A tryptophan sits on one helix of the flagellar protein FliT from Insolitispirillum peregrinum, in a site where hydrophobic side chains mingle with charged ones. A 90-residue minibinder lays two helices against this surface. Every structure and binding verdict here comes from computation, not from experiment.

The target sequence: MITIEDLSKEELAMLVRKLLACDESIARLITEWDLLDVRAAVLRGRMDRAWLACSRASELVEALSRKPNVNPQTWKRAMNKEERLFAEWQRLREQRDTVVDALNAAFDRMVGGDDVRH

The starting binder: SLAGMHLTEEEKERLIAELADAYNAKLEQIIEESATRVHALRARRAASSSEEEIEDLEDQEQEVKEQFRRQVHAADATYDDGVAEVLAVP

Structure prediction before any mutation:
């Protein structure tokens, strides 16, 4: 469930636009889709940044793996950082996958269900 | 252009209501056009036994979803720009 405290500034602006501009029937059809679309875009940006951070950590681990006498603590910190960053990317990807599934379901309701406004 | 005009509060409210009416009509049009295209694609998919054709039809439906997104964002921008223009008038 999305609460106001969970909404980004961009999501709040979208919601306000719909509430002020749309009549009730259009608002019901499109507002959920709009909020989910904004959320998916936000999560995509977070995923891309997390992937870049993870990729840089992986490059360091790989570089250290080629050296013969790496300090064990340096090695451990690099490995732990890579693991943490990969897990963060995975969590964001899973969150976005859930939002995209909901987005597709909302689209299906708009196009599959109702040619008539109540 | 509204440059140089002077509008009462009531006139601004009326203009914004007209922008909202146009925006709602455009959204309804976008939904209807997308529904028409999606229904046609799904009917063809249901009638097909070719995996290649089914995959192509699914790709075309994804294209409809992407166009829907672009059209909604364009309608949003048009409404936002119109409201900003009205509110900028003294």
């Amino acid at each position: 469930m999305i609460t106001i405290e969970d909404l980004s500034k961009e999501e709040l602006a979208m919601l306000v636009r719909k509430l002020l501009a749309c009549d009730e029937s259009i608002a019901r059809l499109i507002t959920e889709w709009d909020l989910l679309d904004v959320r998916a875009a936000v999560l995509r940006g977070r995923m891309d940044r997390a992937w870049l951070a993870c990729s840089r950590a992986s490059e360091l681990v790989e570089a250290l793996s080629r050296k013969p006498n790496v300090n064990p603590q340096t090695w451990k910190r690099a490995m732990n950082k890579e693991e943490r960053l990969f897990a963060e990317w995975q969590r964001l990807r899973e969150q976005r996958d859930t939002v995209v599934d909901a987005l597709n379901a909302a689209f299906d309701r708009m196009v599959g269900g109702d040619d008539v406004r109540h | 252009s509204l440059a140089g005009m002077h509008l009462t509060e009531e006139e601004k409210e009326r203009l914004i209501a007209e922008l909202a009416d146009a925006y709602n009509a455009k959204l309804e049009q976008i939904i209807e056009e997308s529904a028409t295209r999606v229904h046609a694609l799904r009917a063809r998919r249901a009638a097909s036994s070719s995996e290649e054709e089914i995959e192509d039809l699914e790709d075309q439906e994804q294209e409809v979803k992407e166009q829907f997104r672009r059209q909604v964002h364009a309608a949003d921008a048009t409404y936002d720009d119109g409201v900003a223009e009205v509110l900028a008038v003294p």

Each round mutates the template, meaning the best binder so far. Mutated positions always belong to the binder.

Does combining A to S at position 35, F to Y at 68 and D to E at 76 improve binding? A35 touches target V111, F68 nestles among target I30, W33, F107 and M110, and D76 pairs with target R17 and K18.

No, a large regression is predicted, with no reliable placement of the binder. Hydroxyls may suit these greasy surfaces poorly, but no single mutation can be blamed.

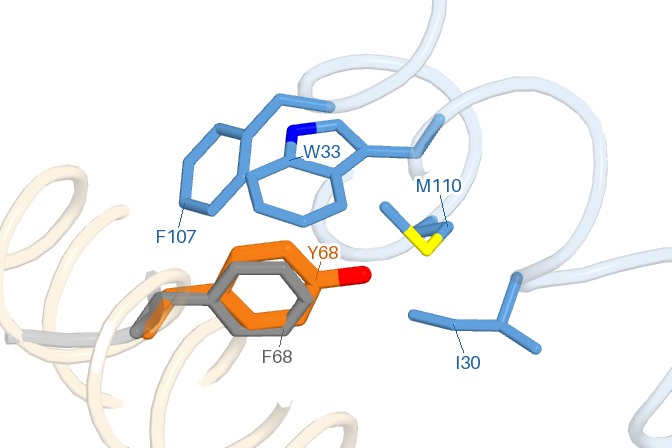
F to Y at 68, overlaid on the earlier pose, with the old side chain gray, the new orange, and target I30, W33, F107 and M110 blue. Dashes in these pictures mark polar contacts in a single prediction; a bond that most other predictions lack is treated as absent in the text.

Are S to N at position 34, A to T at 35 and K to M at 65 bad news? S34 grazes target F107 and V111, A35 rests on V111, and K65 touches F107 while hydrogen-bonding to target N104.

Yes, predicted binding suffers badly, and no dependable complex emerges. Methionine cannot make lysine's hydrogen bond and branched threonine may crowd its partner; either could contribute.

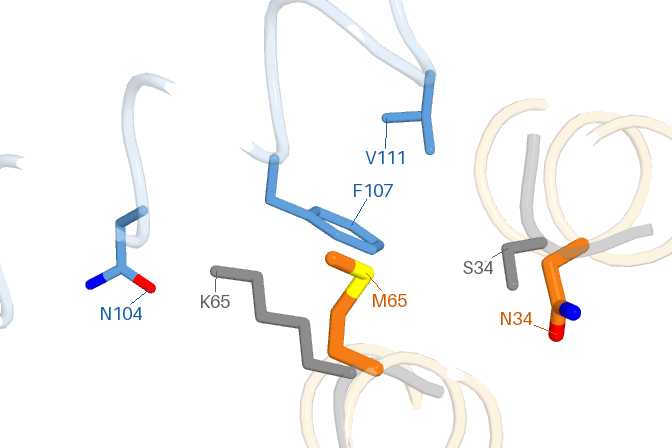
K to M at 65 and S to N at 34, overlaid on the earlier pose beside target N104, F107 and V111.

What happens with D to N at position 76? The aspartate forms salt bridges with target R17 and K18 but lies near the like-charged target D34.

Predicted binding is roughly unchanged, so the template stays. N76 gives up the bridges and hydrogen-bonds to D34, perhaps balancing lost attraction with relief from repulsion.

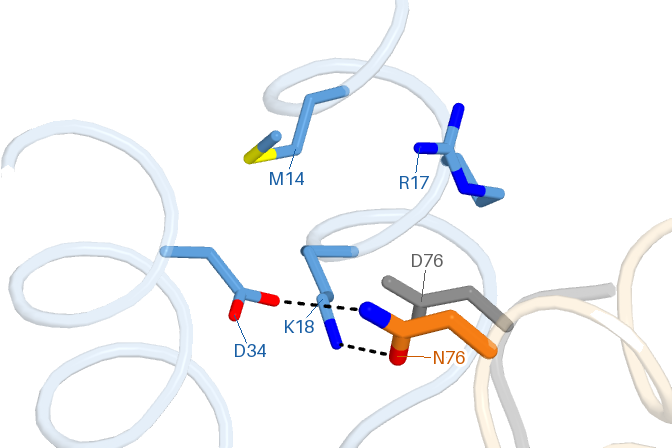
D to N at 76, with target M14, R17, K18 and D34.

Could F to D at position 68 weaken the interaction? The ring lies against target I30, W33, F107 and M110.

Yes, it is expected to weaken it greatly, leaving the binder's position uncertain. The likely cost is replacing a large hydrophobic surface with a charge that prefers water.

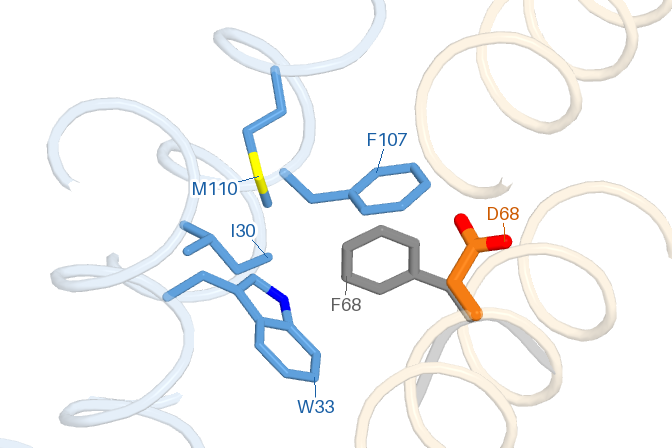
F to D at 68, overlaid on the earlier pose among target I30, W33, F107 and M110.

Is Y to F at position 23 an improvement? The tyrosine hydrogen-bonds to target K18 and leans on target A21.

No, it is a predicted regression. F23 only brushes target C22, suggesting that the hydroxyl helps seat the ring.

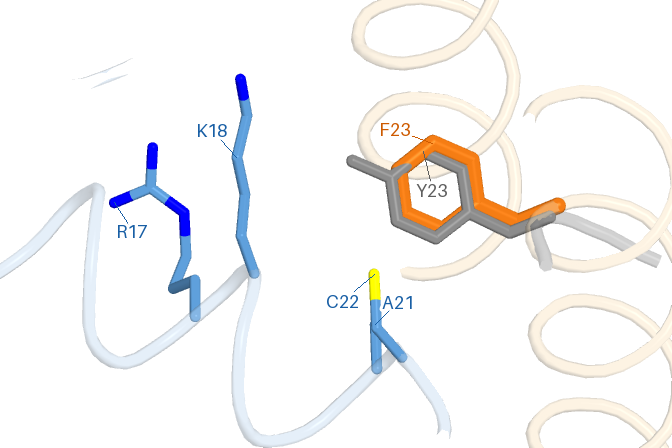
Y to F at 23, with target R17, K18, A21 and C22.

Do K to R at position 65, V to L at 72 and D to F at 76 spell trouble? On the target, K65 meets N104 and F107, V72 meets W33, and D76 pairs with R17 and K18.

No, the prediction is neutral, and none is kept. R65 adds a salt bridge to target D108, L72 reaches target I30, and F76 trades its bridges for packing against target M14, R17 and K18. Gains and losses may cancel.

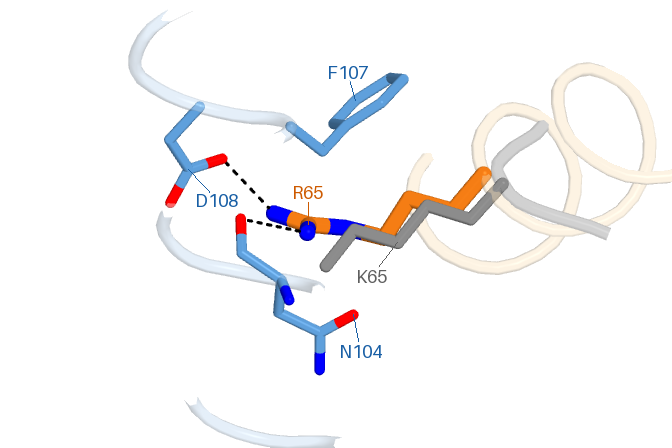
K to R at 65, with target N104, F107 and D108.

What happens if we go with V to Y at position 38? The valine, on the binder's first helix, contacts target F107 and V111.

Predicted binding improves, and this becomes the template. Y38 keeps both contacts and hydrogen-bonds to target D108, so its ring and polar tip seem to suit this border between hydrophobic and charged surface. The pose also shifts: binder K65 replaces R42 as D108's salt-bridge partner, and binder E61 no longer sits near that like charge.

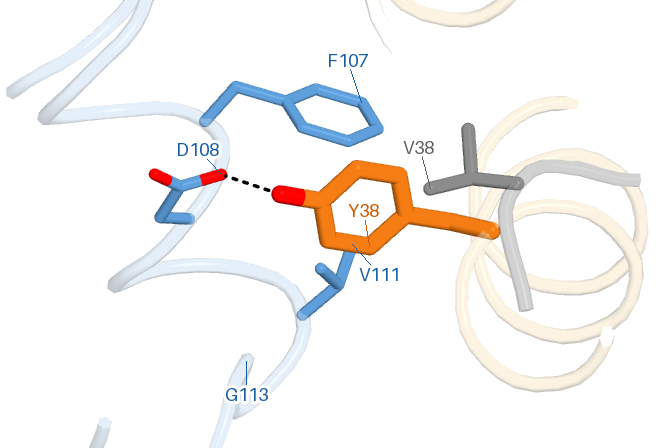
V to Y at 38, with target F107, D108 and V111.

Could H to N at position 39 loosen the interaction? The histidine hydrogen-bonds to the backbone of target V111.

Unlikely; computed binding stays similar, and the template stands. Asparagine makes the same bond, which probably explains the tie.

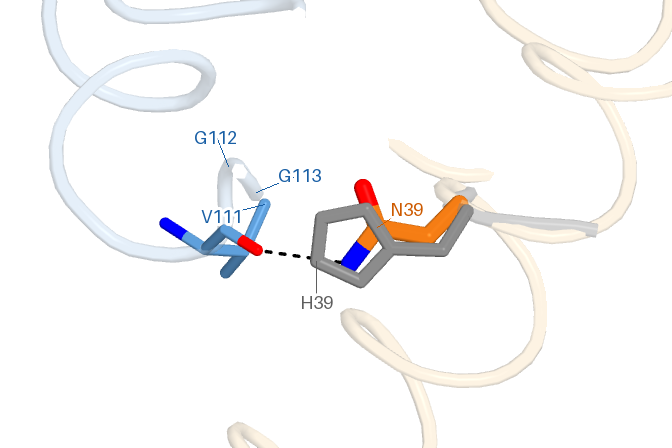
H to N at 39, with target V111, G112 and G113.

Does the variant with F to W at position 68, R to L at 69 and D to E at 76 bind better? F68 contacts target W33, F107 and M110, R69 touches W33 and pairs with target D37, and D76 pairs with target K18.

No, a severe regression is predicted, without a trustworthy pose. Tryptophan may be too bulky, and leucine cannot form a salt bridge, though the effects cannot be separated.

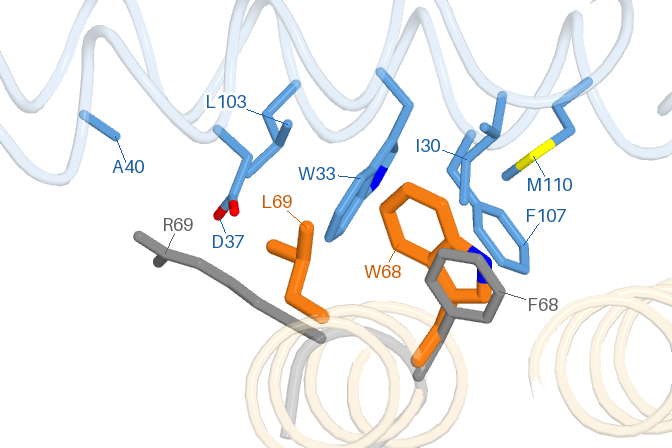
F to W at 68 and R to L at 69, overlaid on the earlier pose near target W33, D37, F107 and M110.

Is Y to W at position 79 bad news? The tyrosine rests against target A21.

No, the modelled effect is neutral, and Y79 stays. Tryptophan covers the same alanine, which may have little more to offer a larger ring.

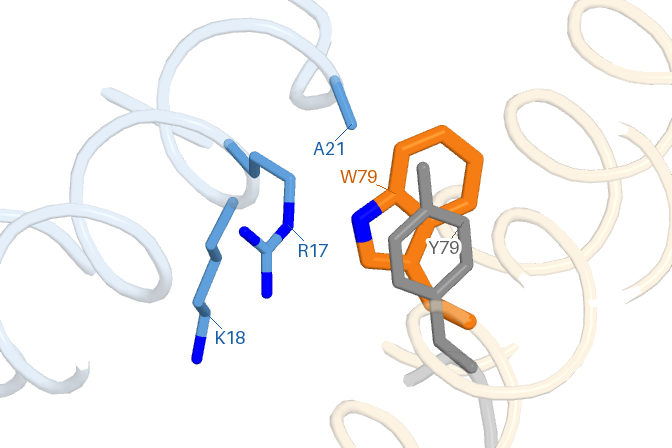
Y to W at 79, with target R17, K18 and A21.

What does R to N at position 42 do? In this template, the arginine has no lasting contact with the target.

Predicted binding gets much weaker, and the binder has no convincing placement. The contacts do not explain this. Asparagine's poor fit in helices, or the loss of positive charge, might matter.

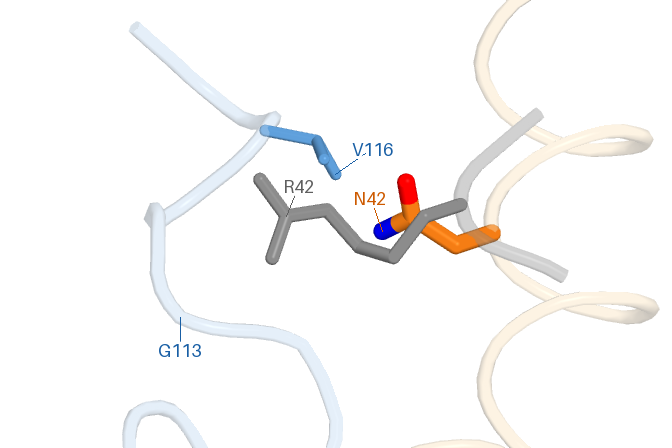
R to N at 42, with target G113 and V116.

Could N to H at position 24, Y to M at 38 and Q to S at 62 weaken binding? N24 hydrogen-bonds to the backbone of target A21 and D23, Y38 engages target F107, D108 and V111, and Q62 skims target N104.

Yes, weaker binding is expected. H24 merely grazes target A27, M38 retains only F107, and S62 has no regular partner. The hydrogen bonds lost at 24 and 38 are plausible causes.

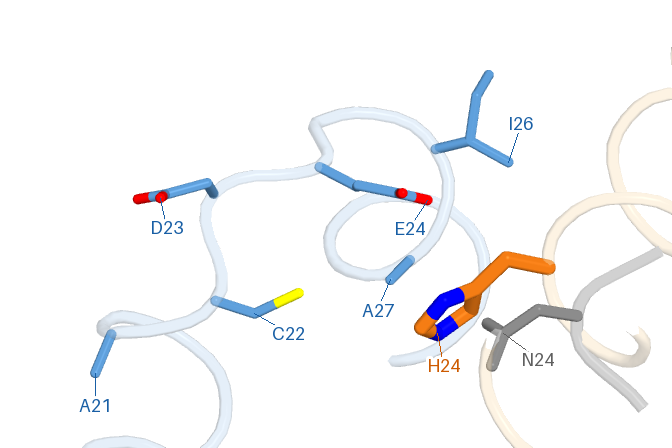
N to H at 24, with target A21, C22, D23 and A27.

Do T to S at position 8, E to R at 28 and K to H at 65 add up to an improvement? T8 is in a loop with no steady target partner, E28 touches target I26, and K65 contacts target N104, F107 and D108.

Yes, an improvement is predicted, and all three enter the template. H65 fits against target W33, L103, N104 and F107, hydrogen-bonding to W33 and N104. R28 keeps I26 and adds a hydrogen bond to target S25, while S8 stays uninvolved. Binder R42 also regains its bridge to D108. Positions 28 and 65 probably supply the gain, in unknown shares.

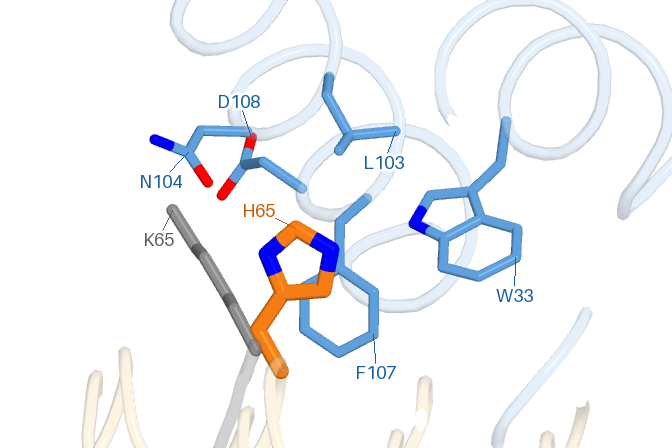
K to H at 65, with target W33, L103, N104, F107 and D108.

Are N to V at position 24, Y to F at 38 and R to Q at 42 bad for binding? N24 bonds to the target backbone at A21 and D23, while Y38 and R42 both hold target D108.

Yes, predicted binding suffers heavily, with no credible pose. Each mutation removes a hydrogen-bonding group or a charge that the template uses, and the losses may compound.

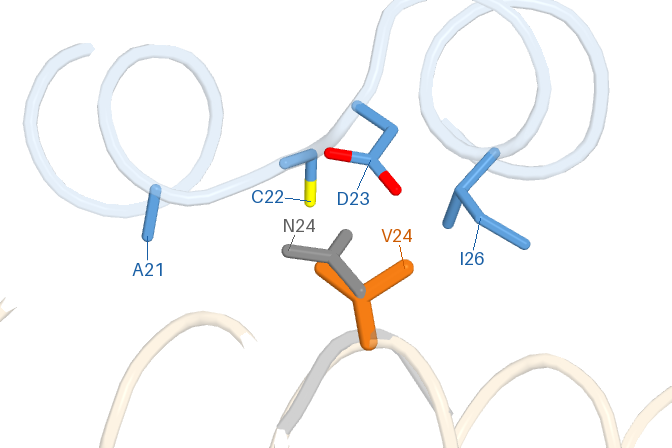
N to V at 24, overlaid on the earlier pose beside target A21, C22, D23 and I26.

What happens with N to L at position 24, V to P at 64 and D to E at 76? N24 makes those same backbone bonds, V64 touches target F107, and D76 pairs with target K18.

Computed binding falls sharply, and the arrangement becomes uncertain. Leucine's side chain cannot hydrogen-bond, and proline may disrupt the binder's second helix, but neither is tested alone.

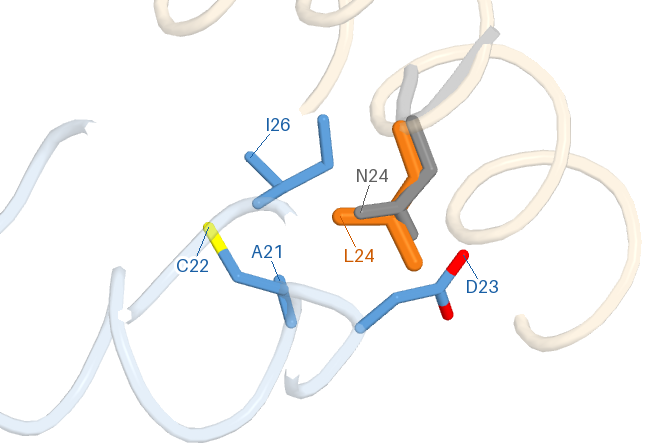
N to L at 24, overlaid on the earlier pose beside target A21, C22, D23 and I26.

Could H to N at position 39 weaken the current template's grip? Here the histidine lies against target R117.

Unlikely; binding is expected to stay similar, and H39 remains. N39 exchanges that contact for a hydrogen bond to the backbone of target V111, apparently an even trade.

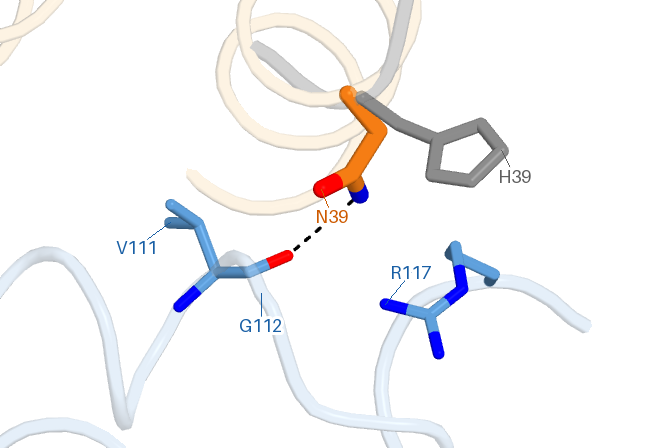
H to N at 39, with target V111, G112 and R117.

Which design comes out best? It carries V to Y at position 38, T to S at 8, E to R at 28 and K to H at 65. Its interface is modelled with confidence, and its predicted binding is far better than the starting binder's.

Its sequence: SLAGMHLSEEEKERLIAELADAYNAKLRQIIEESATRYHALRARRAASSSEEEIEDLEDQEQEVHEQFRRQVHAADATYDDGVAEVLAVP

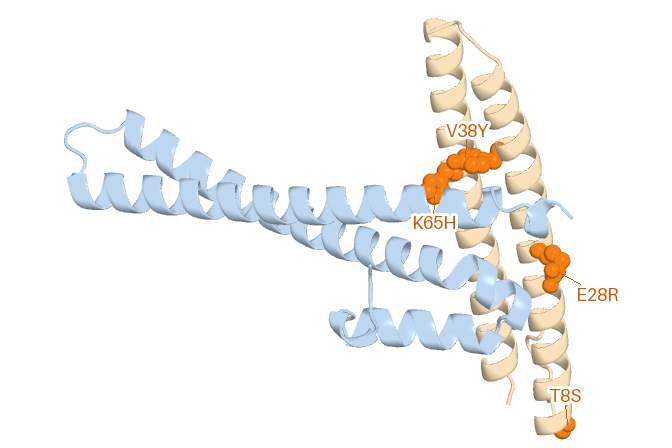
The final complex, with the target pale blue, the binder pale orange and the mutated side chains as orange spheres.

So what does this target want? The predictions favor a hydrophobic center supported by well-placed hydrogen bonds. Binder position 68 prefers phenylalanine against target W33, F107 and M110. Tyrosine at 38 spans target F107, V111 and D108, and histidine at 65, favored together with arginine at 28, links target W33 and N104. Around target A21, the favored binder residues are tyrosine at 23 and asparagine at 24, although 24 only ever changes alongside other positions. There is more freedom elsewhere, with asparagine tolerated at 39 or 76 and tryptophan at 79.

The predictions argue most directly against aspartate at 68, asparagine in place of R42, and removing the hydroxyl at 23. Larger rings at 68, polar residues at 35, proline at 64 and glutamate at 76 also deserve caution, though they appear only in combinations that fare poorly, so their individual costs are unknown.